The site on this bacterial nitroreductase domain-containing protein poses a mixed chemical problem. Hydrophobic side chains lie among acidic and basic ones, on a surface built from helices and loops, so a minibinder has to cover the greasy parts without stranding the charges beside them. All structures here are modelled, and every effect on binding is a prediction rather than a measurement.

The target: MELQAVMEKRRSIRNYNPERKVTKEQLEELIKAASYAPSWKNLQTSRYYCVLSENAVKELREKCLPEFNQANSEGAGAYIVTTFVKGMVGFDKNTGSPVNEAGDGWGYYDLGLQNDNLLLKAAELGLDTLVMGIRDGEALRELLNIPDSENVVSVIAVGHRGQEPPERPKRKELDAVAKFI

The starting binder: SREEFEENMRELREILRRFRRGDRRHKSFIEYINIMWRLFKLLGLADFAQDYIRDILQKSGIWNVEPLEEYRRFVKKAKGMSLEERKRLFRELQ

Structure prediction before any mutation:
Amino acid sequence: MELQAVMEKRRSIRNYNPERKVTKEQLEELIKAASYAPSWKNLQTSRYYCVLSENAVKELREKCLPEFNQANSEGAGAYIVTTFVKGMVGFDKNTGSPVNEAGDGWGYYDLGLQNDNLLLKAAELGLDTLVMGIRDGEALRELLNIPDSENVVSVIAVGHRGQEPPERPKRKELDAVAKFI
Amino acid sequence: SREEFEENMRELREILRRFRRGDRRHKSFIEYINIMWRLFKLLGLADFAQDYIRDILQKSGIWNVEPLEEYRRFVKKAKGMSLEERKRLFRELQ
């Protein structure tokens, strides 16, 4: 499948078919695809907590997601919780000081590059996803034993669409987001 | 039920009081979202859930309490309306 077709296929999916499962091997392929993204000085600070057993999926949904995201991701076969190691990308190794005003923003930046690869790879494999930024970070830390050295960012539902999504939202015109000099 | 509605309204007033006193924890925002989700369901407005969440996030999430309070005023007013009037009022709020 060509890259353009994959980019067009990827949608945020809020209706899942619970009868279609997600395998560990599929999740491994997603994480491998994510790892092709560049990172600040190749520090590779992005971390993934893959939840795929039936009981663990249910427990995460019920304990760690607000009710609207429980509804949006019900029937998904798996969740991937995304984090990054704090104070590394964007920081001076010797002094521990930020190299510029972004600081840990570079950790979020590197994670975002990886996660978009992850989402595109999912679409190529015939999987569907939803990135959820409204989630209980403390409940996730407790459930998954996520260390304090990491910033919890998102929960990605992974599954198979139960129905087609509505029309793709309109994008801004090119001149609203780009300037050529 | 009326009882469920009133309980969620009490919870809503309490969480908004916490925000006005400086609470900015993400967990508290989740509490607010859950309360509003339940109130929208009780008012027959479940289909608008994504719209109100998007609207709140665009208006500053928890950093400005006034949009959160505006939604409290909306649900209080909407309780006394028909479903079609509630939908119309919500669209005006958007």

The binder presents mainly helix 2. Its His26 rests on target Ile134 and hydrogen-bonds to the Arg135 backbone, its Lys27 pairs with Asp136, and its Ile30 lies against Pro66, Arg135 and Asp136. Further along, binder Asn34 hydrogen-bonds to the backbone of target Glu67, whose side chain pairs with binder Arg38. Binder Ile33, Trp37 and Ile53 gather around target Phe68, while binder Gln50 reaches target Asn72.

Engineered into the starting design, Q50S loosens predicted binding. Binder Gln50, on helix 3, hydrogen-bonds to target Asn72, and serine is probably too short to span that gap. The variant has no reliable placement on the target, so its own contacts cannot be read.

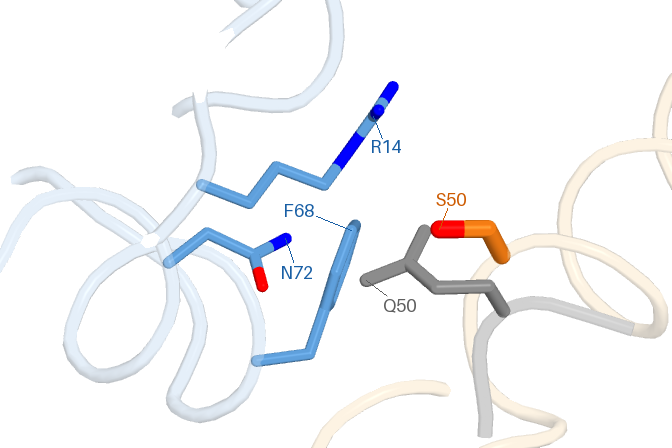
Q50S near target Arg14, Phe68 and Asn72, with the old side chain in gray, the new one in orange and the target's residues in blue. Throughout, dashed lines are the polar contacts of just the one model drawn; the description keeps to bonds found in a majority of the models.

The next replacement is W37Y, and the computed outcome is an improvement. On helix 2, tryptophan lies against target Glu67, Phe68 and Ala71; tyrosine keeps Glu67 and Phe68 and lets go of Ala71. The contacts alone do not explain the gain, though the smaller aromatic ring may fit more comfortably. This design becomes the running best.

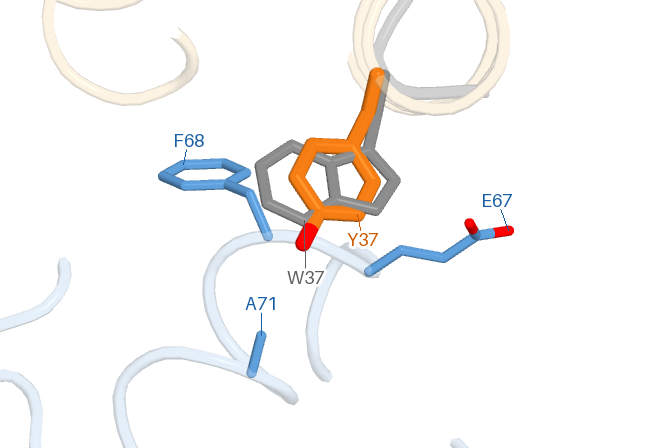
W37Y beside target Glu67, Phe68 and Ala71.

For A49L, compared with the running best, the predicted result is a loss. Binder Ala49, on helix 3, has no lasting contact with the target. Leucine reaches target Phe68, but binder His26 no longer packs against Ile134, nor binder Arg38 against Glu67. The added bulk may nudge helix 2 out of position. Alanine stays.

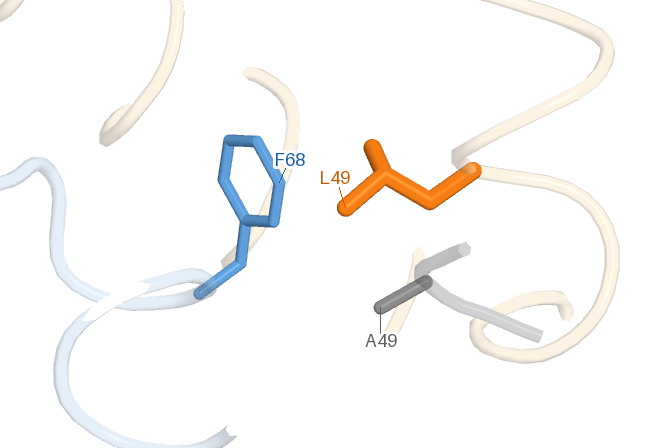
A49L beside target Phe68.

Modelled binding after Q50I is far weaker. In the running best, binder Gln50 leans on target Arg14; with isoleucine, no convincing complex forms. A branched hydrocarbon offers nothing to a guanidinium group or to the nearby target Asn72, which plausibly accounts for the loss.

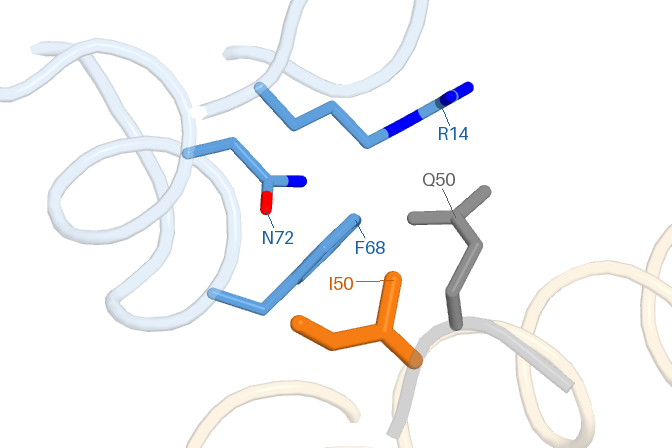
Q50I with target Arg14, Phe68 and Asn72.

The replacement F29L is predicted to reduce affinity. Binder Phe29, on helix 2, only grazes target Ile134, and leucine makes no persistent contact. Either that glancing touch matters or the ring supports the binder's own packing; the contacts cannot distinguish the two.

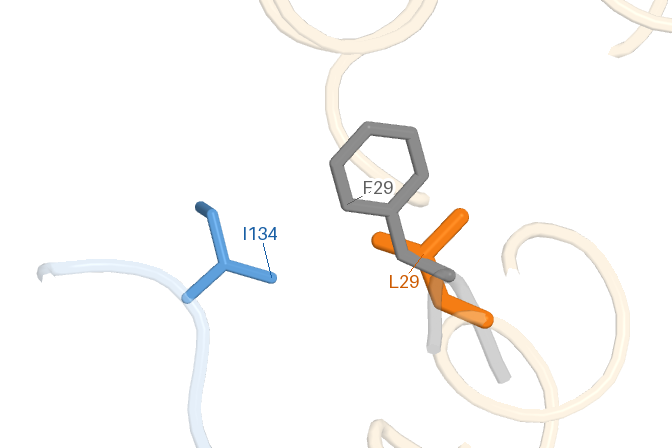
F29L near target Ile134.

Carrying Y37H, the binder is expected to bind far worse than the running best. Tyrosine covers target Glu67 and Phe68, whereas the histidine design cannot be placed with confidence. The smaller, more polar imidazole probably makes a poor partner for the target's phenyl ring.

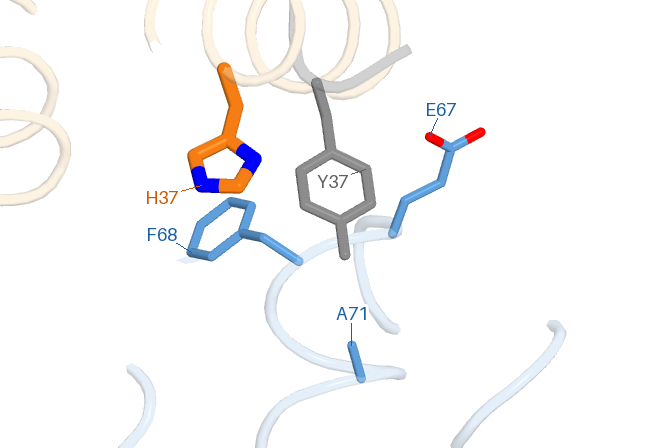
Y37H with target Glu67, Phe68 and Ala71.

Built into the running best, I33A leaves predicted binding about the same. Alanine, in the middle of helix 2, still touches target Phe68. Meanwhile binder Phe29 settles against target Ile134, and binder Asn34 leaves target Pro66. Isoleucine's bulk seems dispensable, but the replacement is not carried forward.

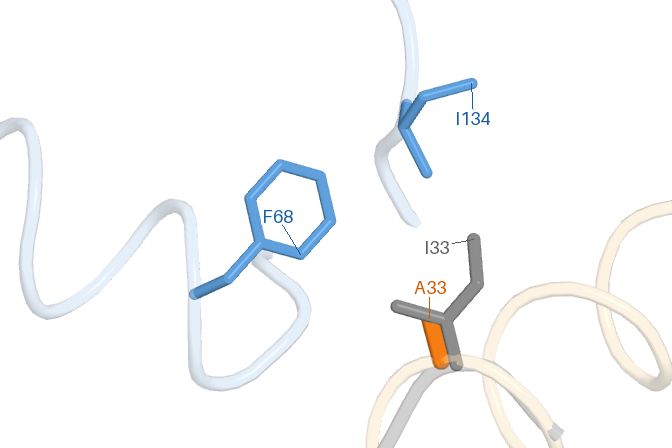
I33A with target Phe68 and Ile134.

The next design carries I33L+Q50R, and computed binding declines. Binder Leu33 keeps the contact with target Phe68, while binder Arg50 lies against target Arg14, bringing like charges together. Binder His26 and Ile30 also lose their packing against target Ile134 and Arg135, respectively. Repulsion is a reasonable suspect, although neither replacement is tested alone.

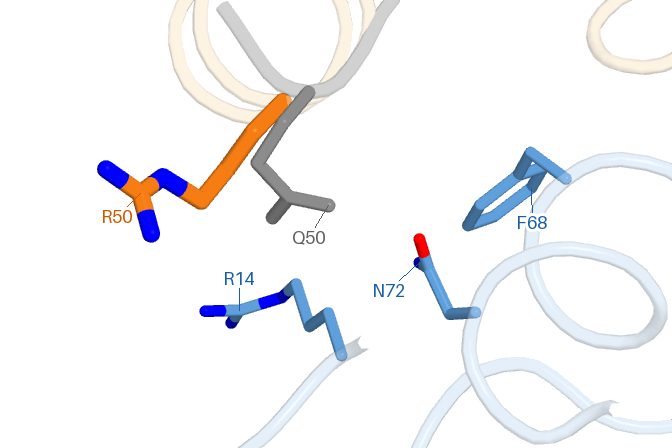
Q50R with target Arg14, Phe68 and Asn72.

Set against the running best, I30T gives a large predicted loss. Binder Ile30 bridges two target loops, touching Pro66 on one and Arg135 and Asp136 on the other. With threonine there is no trustworthy bound arrangement. It keeps the branching but is shorter and polar, so the hydrophobic surface is probably what matters.

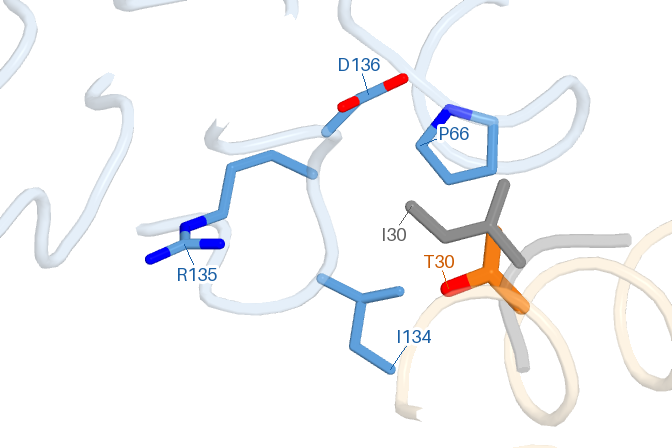
I30T among target Pro66, Ile134, Arg135 and Asp136.

Predicted binding after I33T+L89R is stronger. Binder Thr33 touches target Phe68 as isoleucine does, and position 89, on helix 5, has no sustained target contact before or after. Binder Phe29 gains packing against target Ile134, and binder Asn34 loses Pro66. The same exchange accompanies the neutral I33A, so it does not explain the gain, and neither replacement can take sole credit. Both enter the running best.

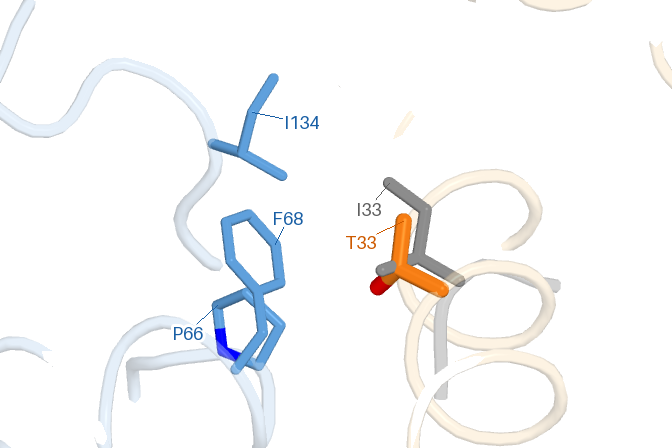
I33T with target Pro66, Phe68 and Ile134.

Y37K sharply reduces computed affinity. Where tyrosine lies across target Glu67 and Phe68, lysine leaves the binder without a well-defined position. Its charge could in principle pair with Glu67, but a flexible chain apparently cannot substitute for a broad aromatic face.

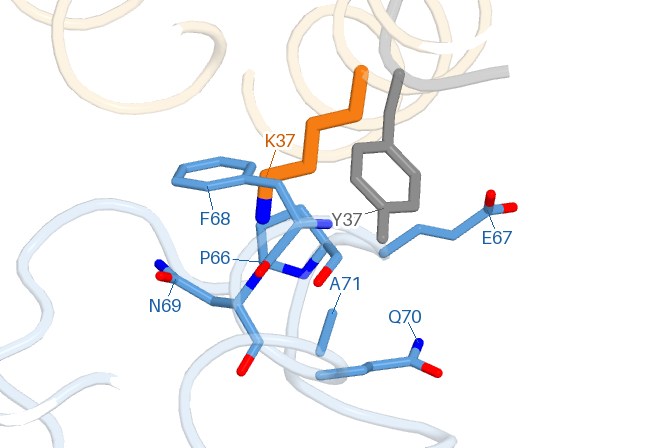
Y37K laid onto the earlier design's pose, beside target Pro66 through Ala71.

With N34R+Q50D, the binder is predicted to bind far worse than the running best. Beforehand, binder Asn34 sits against target Glu67 and hydrogen-bonds to its backbone, while binder Gln50 now both touches and hydrogen-bonds to target Arg14. The variant yields no dependable complex, and this design alone cannot apportion the blame.

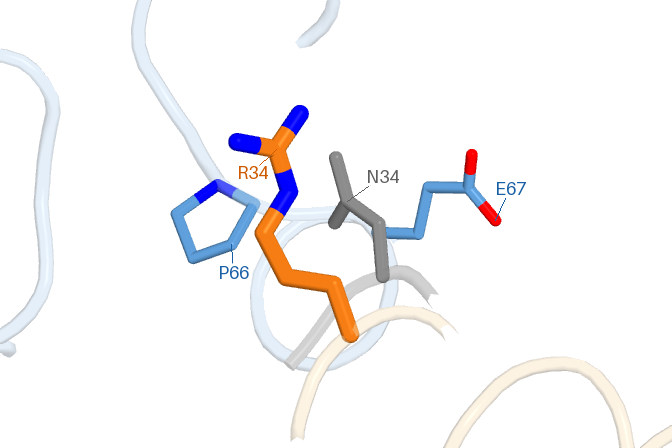
N34R laid onto the earlier design's pose, near target Pro66 and Glu67.

Introduced into the running best, H26L+N34Y greatly loosens modelled binding. Both original residues hydrogen-bond to the target's backbone, binder His26 at Arg135 and binder Asn34 at Glu67. Leucine's side chain cannot make such a bond, and tyrosine is probably too large to reproduce asparagine's geometry. No credible pose emerges, and either replacement could be responsible.

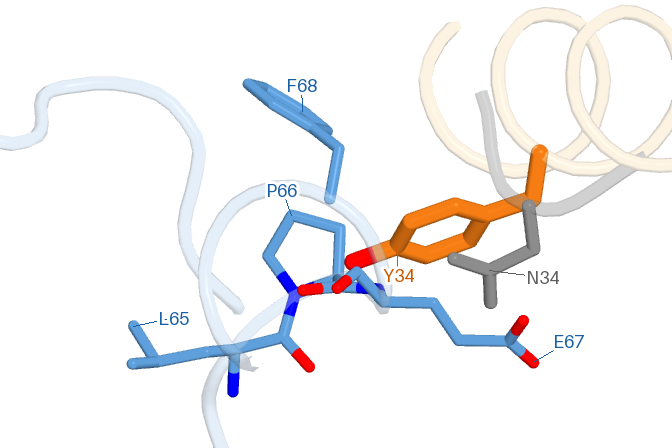
N34Y laid onto the earlier design's pose, near target Leu65, Pro66, Glu67 and Phe68.

Q50D is then made alone, and the predicted outcome is an improvement. Glutamine's hydrogen bond to target Arg14 gives way to a salt bridge, and aspartate also hydrogen-bonds to target Asn72. A carboxylate seems to suit both neighbours in a way that serine, isoleucine and arginine do not. The result also implicates N34R in the loss seen with N34R+Q50D. Asp50 joins the running best.

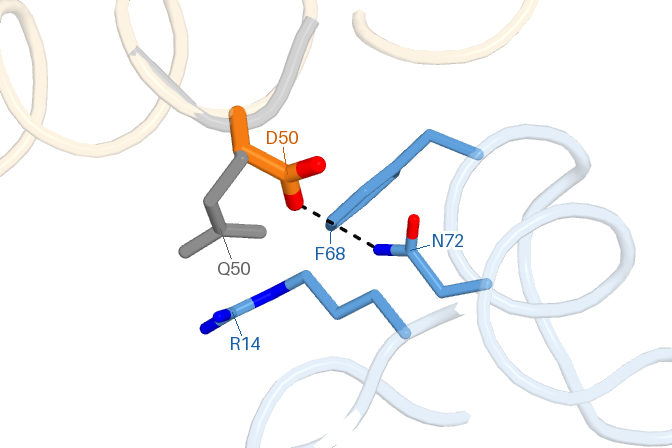
Q50D with target Arg14, Phe68 and Asn72.

For E14A, the computed comparison with the running best is essentially a wash. Binder Glu14, on helix 1, makes no stable contact with the target, and neither does alanine, so little change is unsurprising. Glutamate is retained.

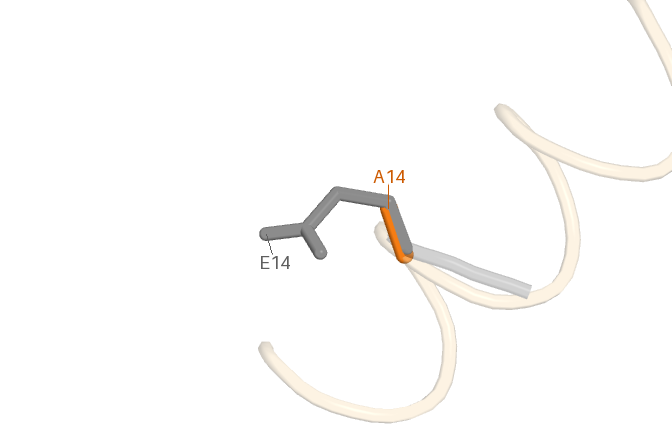
E14A on the binder, with no target residue close enough to be drawn.

Binding after A49L, now in the Asp50 background, is predicted to be weaker. Leucine again reaches target Phe68 where alanine does not, and this time binder Tyr37 also picks up target Ala71. These added contacts do not explain the decline, though crowding around Phe68 would fit both attempts. Alanine stays.

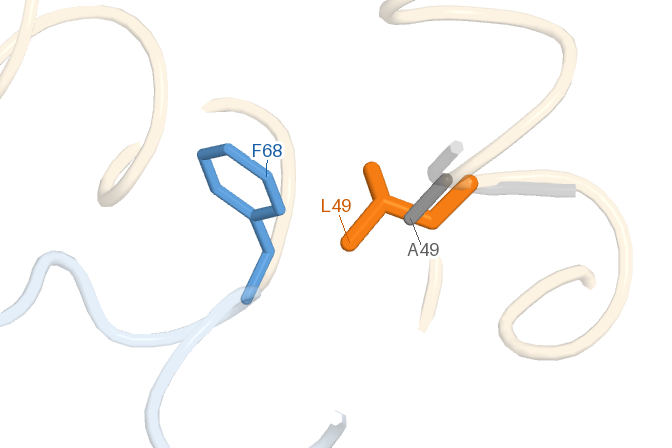
A49L next to target Phe68.

The best design overall carries I33T+W37Y+Q50D+L89R. It is predicted to bind far better than the start, with a confidently modelled interface.

Its sequence: SREEFEENMRELREILRRFRRGDRRHKSFIEYTNIMYRLFKLLGLADFADDYIRDILQKSGIWNVEPLEEYRRFVKKAKGMSLEERKRRFRELQ

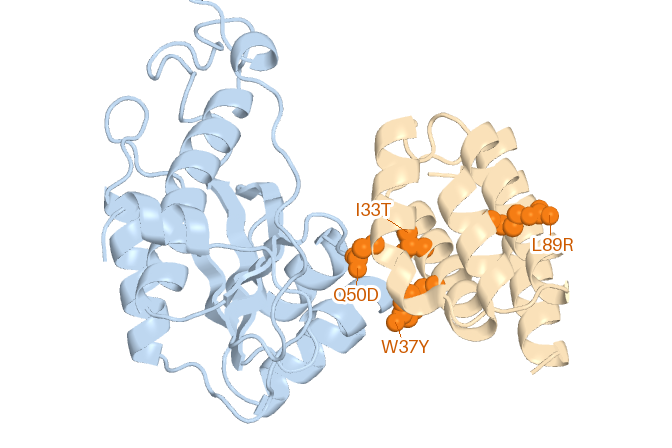
The whole final complex, with the target in pale blue, the binder in pale orange and the side chains that differ from the start as orange spheres.

The predictions favor a binder whose helix 2 spans the target's Pro66–Phe68 and Ile134–Asp136 segments. That helix does best with a hydrophobic isoleucine at 30, phenylalanine at 29 and a broad aromatic ring at 37, tyrosine in preference to tryptophan. Binder His26 and Asn34 supply hydrogen bonds to the target's backbone and appear worth keeping. Binder Lys27 and Arg38 pair with target Asp136 and Glu67, and binder Ile53 meets Phe68, although none of these three is varied. Position 33 tolerates a small side chain, with threonine favored in company with Arg89.

On helix 3, the predictions favor aspartate at 50, facing target Arg14 and Asn72, and a small alanine at 49. They argue against a polar threonine at 30, histidine or lysine at 37, and serine or isoleucine at 50, and more tentatively against bulky residues at 34 or a positive charge at 50. Leucine at 49 is also best avoided, even though it touches more of the target.